# Substitutions in an antibody Fv against HypC

The target is the hydrogenase isoenzymes formation protein HypC from Planctomycetota.

Target sequence: MCLGVPGQVVEWLDRDPVFGRASIEFEGVRRVCHMACVPHAEVGEYVVVHAGIAISLIDSAEAQRLLDELRTLGLDDELPSTGDENRLDTASGELSP

Starting Fv, with heavy (HC) and light (LC) chains each numbered sequentially: VH: EVHLLESGGNLVQPGGSLRLSCAASGFTGIITYMSWVRQAPGKGLEWVSGVIELTDSTDYADAVKGRFTITRDNSKNTLYLQMNSLRAEDTAIYYCAKTERNLSLTLRVSWGQGTLVTVSS VL: DIQMTQSPSSLSASVGDRVTITCQASQDISKTLAWYQQKPGKAPELRIYDASSLYTGVPSRFSGSGSGTDFTFTISSLQPEDIATYYCQQRYSLPYTFGPGTKVDIK

The predicted pose of the binder on its target:
């Protein structure tokens, strides 16, 4: 069973329906995730992320329930940590936040 | 390194059927998209169909919807295009293409050499 | 479907000349645009993606710019090996549509 980690869409880096990517925030830590499974997600919405891929949209209440479950079960280590530096890739020399 | 080899192009009568194959090696990306792009003689490029490996989601150009079906055989790393009810305007070189992207923005695009489909009576 | 146009349809230039090709989309596609080079008898090859990102191994004389509906592809100093047809492609929505192409020749 693979656990999904809830995060919030902060910014789309590109909108290609296949290769689209967005910056996702997990309790203050940001990671770039593939958005092929959630091409219609908007900034501010919540997603479940597994292995760098946003797999489904969820609402804020469900996102909070999942975070609470992770903490209750002692699985806080599934959250991206502050020791993992947030990385934003820039493919053209223009910043893609 | 990704290598793509198309086959199955042939001369066929209007209303006929063909199945194109694209044998692939070197699949390594997190997000992989396999597609068919065609080019009629002396004309530009036209995207025909594609499939996202992760989701198995397929899509088709309007001109071929209902007549063409894209499929994959994961055990053979092969992409297929079943073409039914062929028309003269389907005459083209058909290219197989593979596009991959990982989280580091490294984009890889590979093309086959193309296979010629001629629809003529 | 998003319609793509290109200008000019063909051009001839001398070695060393700066060559500029434009591409317009029928709607805002952000920066989700690719440029391909196709030499006669060959499959297309990617040169620019995301409007301005240089594909790996592509010479630095190639560049792209633009956002929204108006995009430009530039060869800063045309070389003999750059004889080809160049296509833009929007990747903002399916179906991915190509421009009609710009044929580039050497005088």
């Amino acid at each position: 069973m693979c656990l999904g980690v809830p995060g919030q869409v902060v910014e789309w880096l590109d909108r290609d329906p296949v290769f689209g990517r967005a910056s996702i925030e997990f309790e203050g830590v940001r990671r770039v995730c593939h958005m092929a499974c959630v091409p219609h997600a908007e900034v501010g919405e919540y997603v479940v992320v597994h292995a760098g891929i946003a797999i489904s949209l969820i609402d804020s209440a469900e996102a909070q329930r999942l975070l609470d479950e992770l903490r209750t079960l002692g699985l806080d280590d599934e959250l991206p940590s502050t020791g993992d530096e947030n990385r934003l890739d820039t493919a053209s020399g223009e910043l893609s936040p | 390194e990704v290598h793509l080899l198309e086959s199955g192009g042939n001369l066929v009568q209007p209303g006929g059927s063909l199945r194109l194959s694209c044998a692939a090696s070197g699949f390594t990306g997190i997000i992989t998209y396999m597609s068919w792009v065609r080019q009629a003689p002396g004309k530009g490029l036209e995207w025909v169909s594609g499939v996202i490996e992760l989701t198995d989601s397929t899509d088709y150009a309007d001109a071929v919807k209902g007549r063409f079906t894209i499929t994959r055989d994961n055990s053979k790393n092969t992409l297929y295009l079943q073409m039914n009810s062929l028309r003269a305007e389907d005459t083209a070189i058909y290219y197989c293409a593979k596009t991959e992207r990982n989280l580091s923005l490294t984009l890889r695009v590979s093309w086959g050499q193309g296979t010629l489909v001629t629809v003529s009576s | 479907d998003i319609q793509m146009t290109q200008s000019p349809s063909s051009l001839s230039a001398s070695v060393g000349d700066r060559v500029t090709i434009t591409c317009q989309a029928s709607q805002d596609i952000s920066k989700t645009l690719a440029w391909y080079q196709q030499k006669p008898g060959k499959a297309p090859e990617l040169r620019i993606y995301d409007a301005s990102s240089l594909y790996t191994g592509v010479p630095s004389r190639f560049s792209g710019s633009g956002s929204g509906t108006d995009f430009t592809f530039t060869i800063s100093s045309l070389q003999p090996e750059d004889i080809a047809t160049y296509y833009c492609q929007q990747r903002y929505s399916l179906p991915y549509t190509f421009g009609p192409g710009t044929k580039v020749d050497i005088k």

All structures and effects below come from a prediction model, and real binding may differ.

## HC T99→S and HC R101→L

In CDR-H3, HC T99 and R101 both rest on target F19. The arginine also forms a salt bridge with target D14, but lies near the like-charged target R21. Substituting serine and leucine gives a poorer predicted binder. No reliable pose emerges, so contacts cannot explain the result, and the starting Fv remains the baseline.

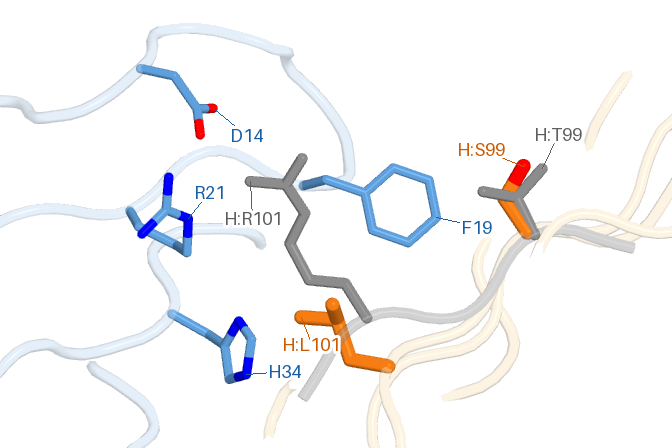
HC T99→S and R101→L overlaid on the baseline pose, with old side chains gray, new ones orange, and target D14, F19, R21 and H34 blue. Dashes in these pictures mark polar contacts in a single prediction; the text counts only contacts that most of the models share.

## HC Y33→W and LC S52→H

HC Y33 in CDR-H1 lies against target V18 and F19, while LC S52 in CDR-L2 has no consistent contact. With tryptophan and histidine, the candidate ranks about level with the baseline, which stays. The larger ring meets the same two residues, and the histidine finds no partner.

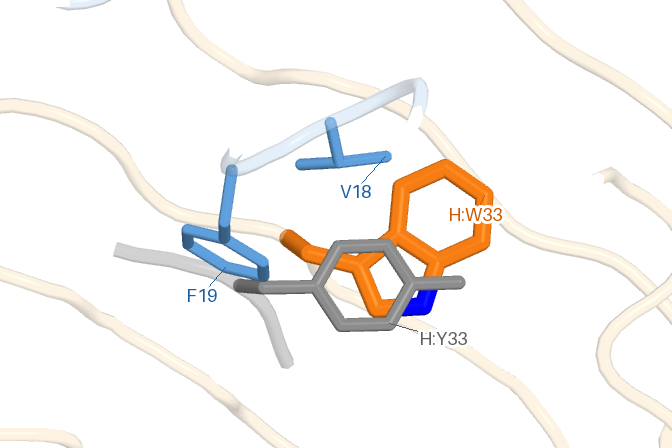
HC Y33→W beside target V18 and F19.

## HC I30→T, HC Y33→L and HC E100→Q

HC I30 in CDR-H1 only grazes target H34 and I53, HC Y33 covers target V18 and F19, and HC E100 in CDR-H3 brushes F19. Together, the substitutions are expected to enhance affinity, and all three enter the baseline.

HC T30 now sits against H34 and I53, while HC L33 and Q100 keep their predecessors' contacts. HC L103 and L107 also reach target V32 and F19, respectively. Closer packing may explain the gain, though no single substitution can take the credit.

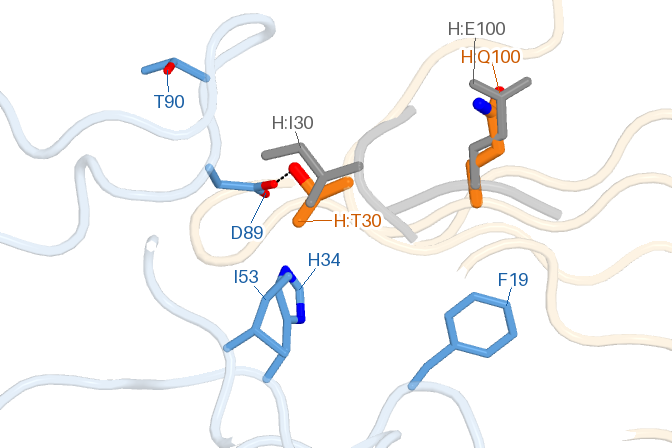
HC I30→T and E100→Q near target F19, H34 and I53, with the earlier binder overlaid on the new pose.

## HC R101→L and HC L105→D

HC R101 pairs with target D14 while pressing against F19 and the positive R21. HC L105, also in CDR-H3, just reaches target D89. This candidate is predicted to bind more tightly and becomes the baseline.

HC L101 nestles against target F19 and H34, HC D105 has no stable partner, and HC L103 leaves target V32 and C33. Nonpolar packing and relief from R21 plausibly outweigh the lost salt bridge. The same leucine fared poorly in the first candidate, so its surroundings seem to matter.

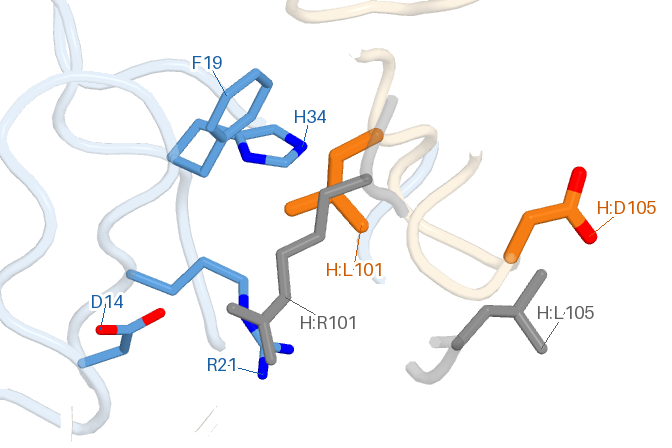
HC R101→L and L105→D with target D14, F19, R21 and H34.

## HC I31→Y, HC L103→F and LC Y92→I

HC I31 in CDR-H1 contacts target V18, F19, H34 and A36. HC L103 meets target H34 and G52, and LC Y92 in CDR-L3 leans on target R15. The calculation strongly disfavors replacing the three, and the baseline holds.

HC Y31 gains a hydrogen bond to the V18 backbone but loses H34. HC F103 merely skims target A91, and LC I92 skims R15 and P17. One new bond probably cannot repay packing lost at three positions.

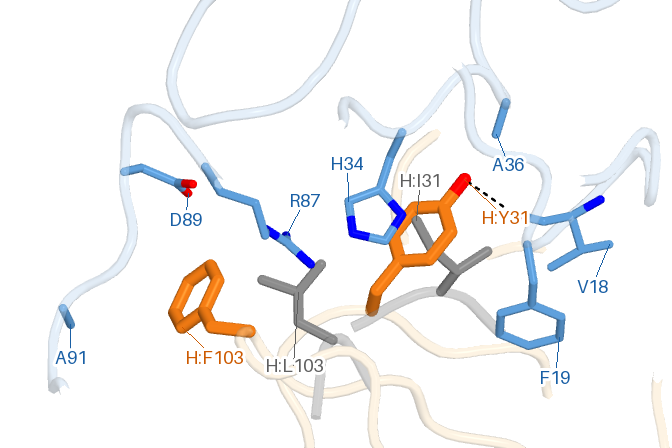
HC I31→Y and L103→F with target residues including V18, F19, H34 and A36.

## HC I31→T

Here HC I31, with its four target neighbors, is the only residue changed. Threonine is expected to reduce affinity sharply and is not kept. The model finds no dependable pose. A smaller, more polar side chain presumably cannot fill the largely nonpolar space that isoleucine occupies.

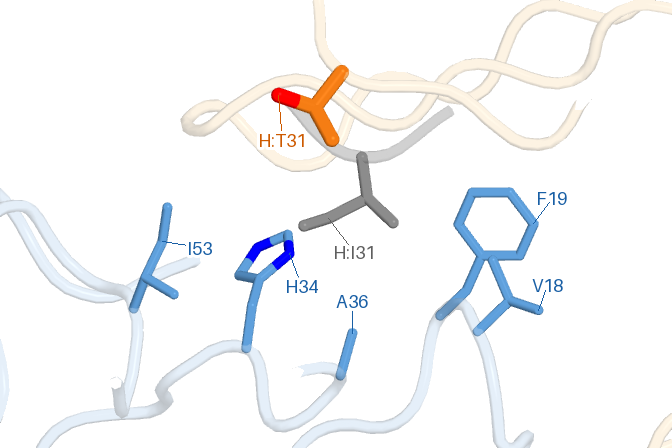
HC I31→T among target V18, F19, H34, A36 and I53.

## HC I52→N

HC I52 in CDR-H2 rests on target V18. Asparagine makes a better predicted binder and joins the baseline.

Its amide forms a hydrogen bond with the backbone of target A36, which isoleucine's side chain cannot do. HC I31 additionally reaches target I53 and HC D105 bonds to target H34, while HC L103 leaves H34 and G52. The backbone bond likely helps seat the neighboring loops.

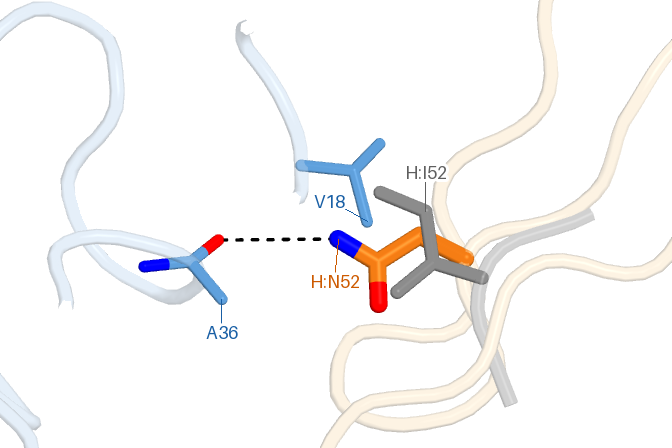
HC I52→N near target V18 and A36.

## HC T99→S and HC T106→Q

HC T99 touches target F19, whereas HC T106 in the same loop has no regular contact. Serine and glutamine leave predicted affinity essentially unchanged, so the baseline stays. HC S99 still meets F19 and HC Q106 remains free. HC L101 slips off target H34 at no evident net cost.

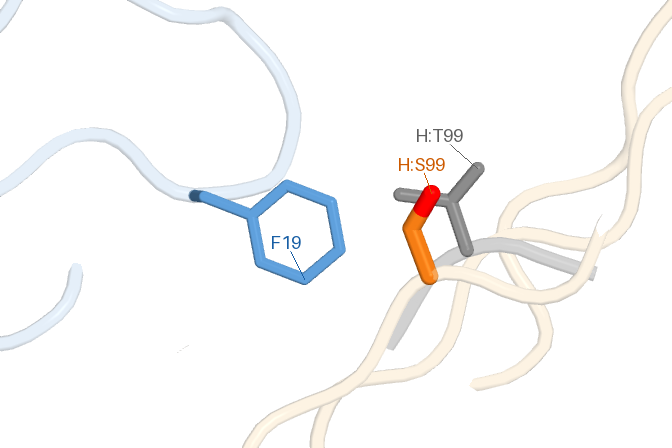
HC T99→S next to target F19.

## HC T55→V

HC T55 in CDR-H2 lies on target C37. Valine, similar in shape but lacking the hydroxyl, ranks lower and is dropped.

The C37 contact survives, but the pose moves: HC N52 picks up target V18 and HC I31 loses target I53. The hydroxyl may support the loop's shape or its hydration, although the contacts show no direct role for it.

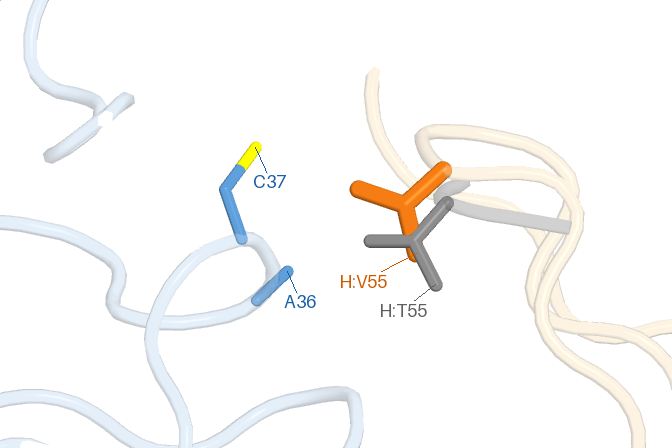
HC T55→V beside target A36 and C37.

## HC L101→R and LC Y92→M

HC L101 sits against target F19 and H34, and LC Y92 against target R15. With arginine and methionine, the Fv is predicted to bind much more weakly, and neither is retained.

LC M92 keeps the R15 contact. HC R101 restores the salt bridge with target D14, but loses H34 and again approaches target R21. In the altered pose, LC R91 reaches F19 and HC D105 no longer bonds to H34. The arginine is a plausible cause, though it is not tested alone.

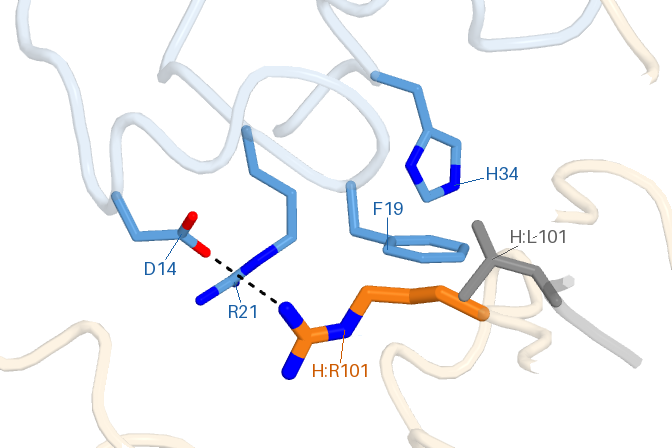
HC L101→R with target D14, F19, R21 and H34.

## LC L94→Q and LC Y96→S

Both of these CDR-L3 residues touch target P17, and LC Y96 also lies against target D16 and forms a hydrogen bond with it. The candidate ranks far below the baseline and is set aside.

LC Q94 still meets P17, but LC S96 has no lasting contact and the binder repositions. Serine is probably too short to supply either the tyrosine's bond or its ring surface.

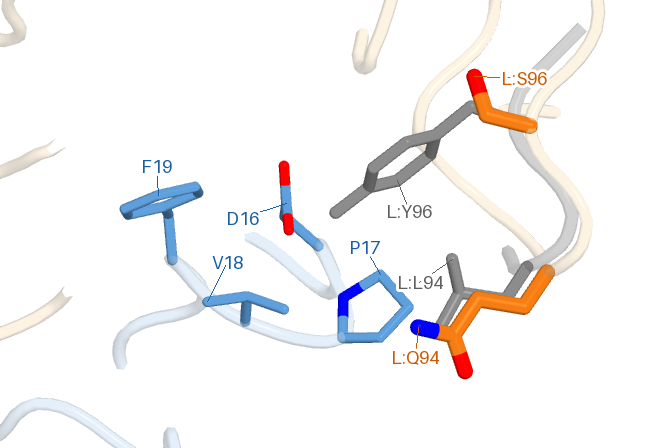
LC L94→Q and Y96→S along target D16, P17, V18 and F19.

## HC T99→S

HC T99, adjoining target F19, now becomes serine with no other substitution. The calculation shows no clear preference, and threonine stays. Again the F19 contact persists while HC L101 loses target H34, suggesting that threonine's methyl group is dispensable in this baseline.

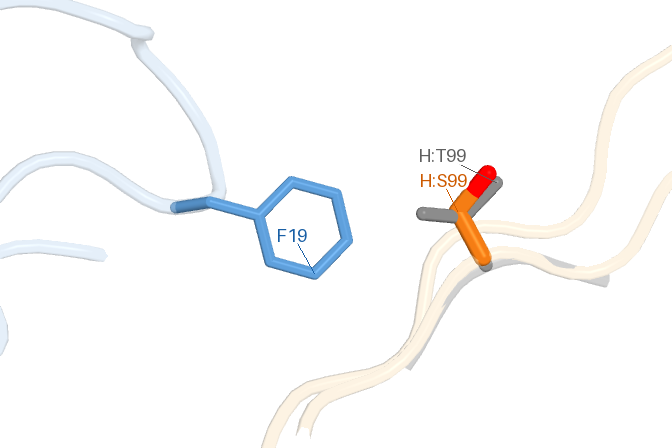
HC T99→S and target F19.

## HC L101→R and HC D105→A

Both baseline residues engage target H34, HC D105 through a hydrogen bond and HC L101 through packing that extends to F19. Arginine and alanine yield a far poorer predicted binder and are discarded.

HC R101 again pairs with target D14 close to R21, and HC A105 only brushes R21. As the pose changes, HC L103 reaches H34 and HC I31 leaves target A36. The salt bridge appears to be a poor trade for the original H34 contacts and the added repulsion.

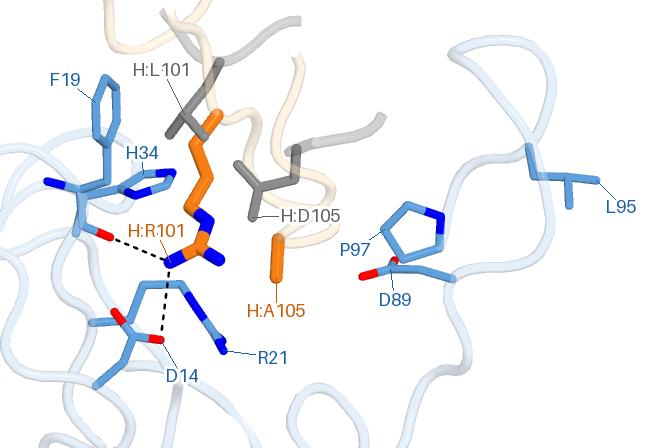
HC L101→R and D105→A with target residues including D14, F19, R21 and H34.

## HC N52→S and HC Q100→E

HC N52 bonds to the target A36 backbone, while HC Q100 lightly touches target F19. A large drop in affinity is expected from this pair, leaving the baseline in place.

HC S52 loses the bond and only grazes target V18. HC I31 loses A36 and I53, and HC D105 loses its bond to H34. Serine may be too short to anchor the loop, although the charge on HC E100, whose contact is unchanged, could also contribute.

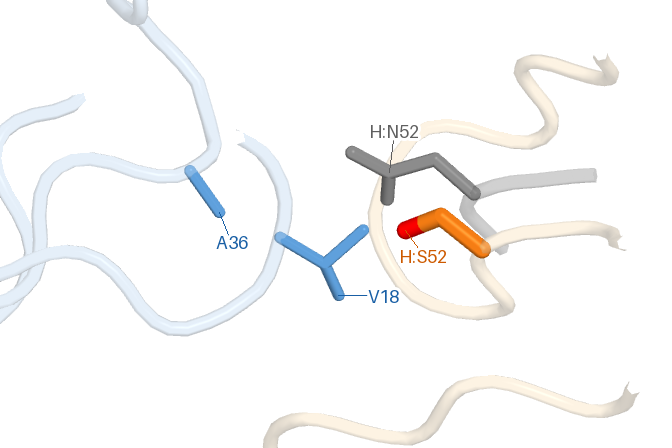
HC N52→S near target V18 and A36.

## HC N52→Y and HC T99→W

Two large aromatics replace HC N52, the partner of target A36, and HC T99, which adjoins target F19. This candidate is heavily disfavored by the calculation and is not adopted. Crowding is a reasonable guess, but without a trustworthy pose the contacts offer no explanation.

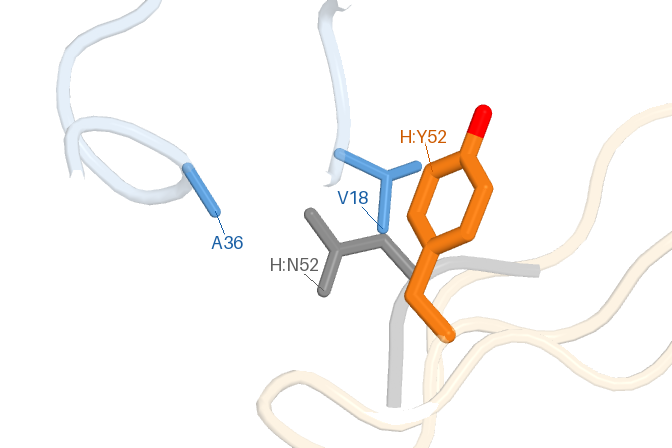
HC N52→Y with target V18 and A36.

## HC T99→I and LC D50→E

HC T99 contacts target F19, and LC D50 in CDR-L2 sits near the similarly negative target D14. Predicted binding is much weaker with isoleucine and glutamate, so the baseline stands.

HC I99 keeps F19. LC E50 gains a salt bridge with target R21 but now presses on D14, and the displaced pose costs LC Y96 its packing against target D16. Either charge repulsion or extra bulk at HC 99 could be responsible.

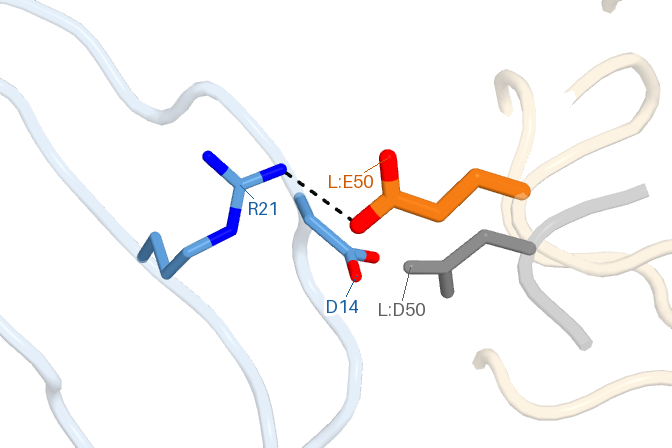
LC D50→E with target D14 and R21.

## The resulting Fv

The best design carries HC I30→T, Y33→L, I52→N, E100→Q, R101→L and L105→D, with the LC unchanged. It ranks far higher than the starting Fv, and its predicted interface is moderately confident.

Final sequence: VH: EVHLLESGGNLVQPGGSLRLSCAASGFTGTITLMSWVRQAPGKGLEWVSGVNELTDSTDYADAVKGRFTITRDNSKNTLYLQMNSLRAEDTAIYYCAKTQLNLSDTLRVSWGQGTLVTVSS VL: DIQMTQSPSSLSASVGDRVTITCQASQDISKTLAWYQQKPGKAPELRIYDASSLYTGVPSRFSGSGSGTDFTFTISSLQPEDIATYYCQQRYSLPYTFGPGTKVDIK

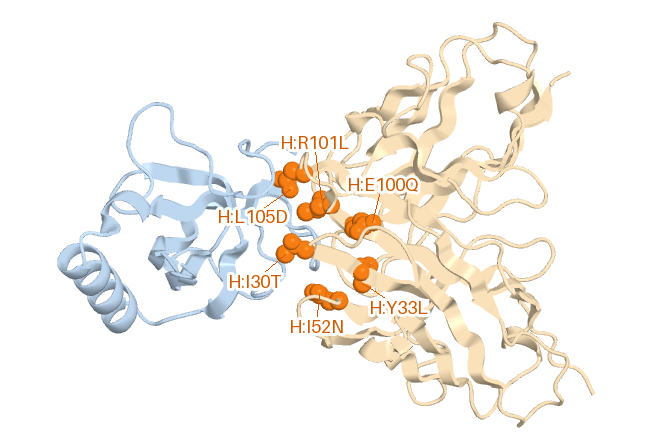
The final complex, with the target pale blue, the binder pale orange and the substituted side chains as orange spheres.

## What HypC wants from a binder

The predictions favor nonpolar side chains around target V18, F19 and H34. HC I31 is central, supported by HC L33, L101 and L107, while HC 99 does well with a small threonine or serine. HC T30 and L54 cover target I53, and HC L54 and T55 cover C37.

Favored polar contacts are HC N52 to the target A36 backbone, HC D105 to target H34, and LC R91 and Y96 to target D16. LC Y92 and L94 add packing on target R15 and P17.

The calculations argue against threonine at HC 31 and valine at HC 55. On less direct evidence from combined substitutions, they also discourage shortening LC Y96, replacing HC N52 and enlarging HC 99. Salt bridges to target D14 or R21 look unrewarding, probably because a charge that attracts one of these neighbors repels the other.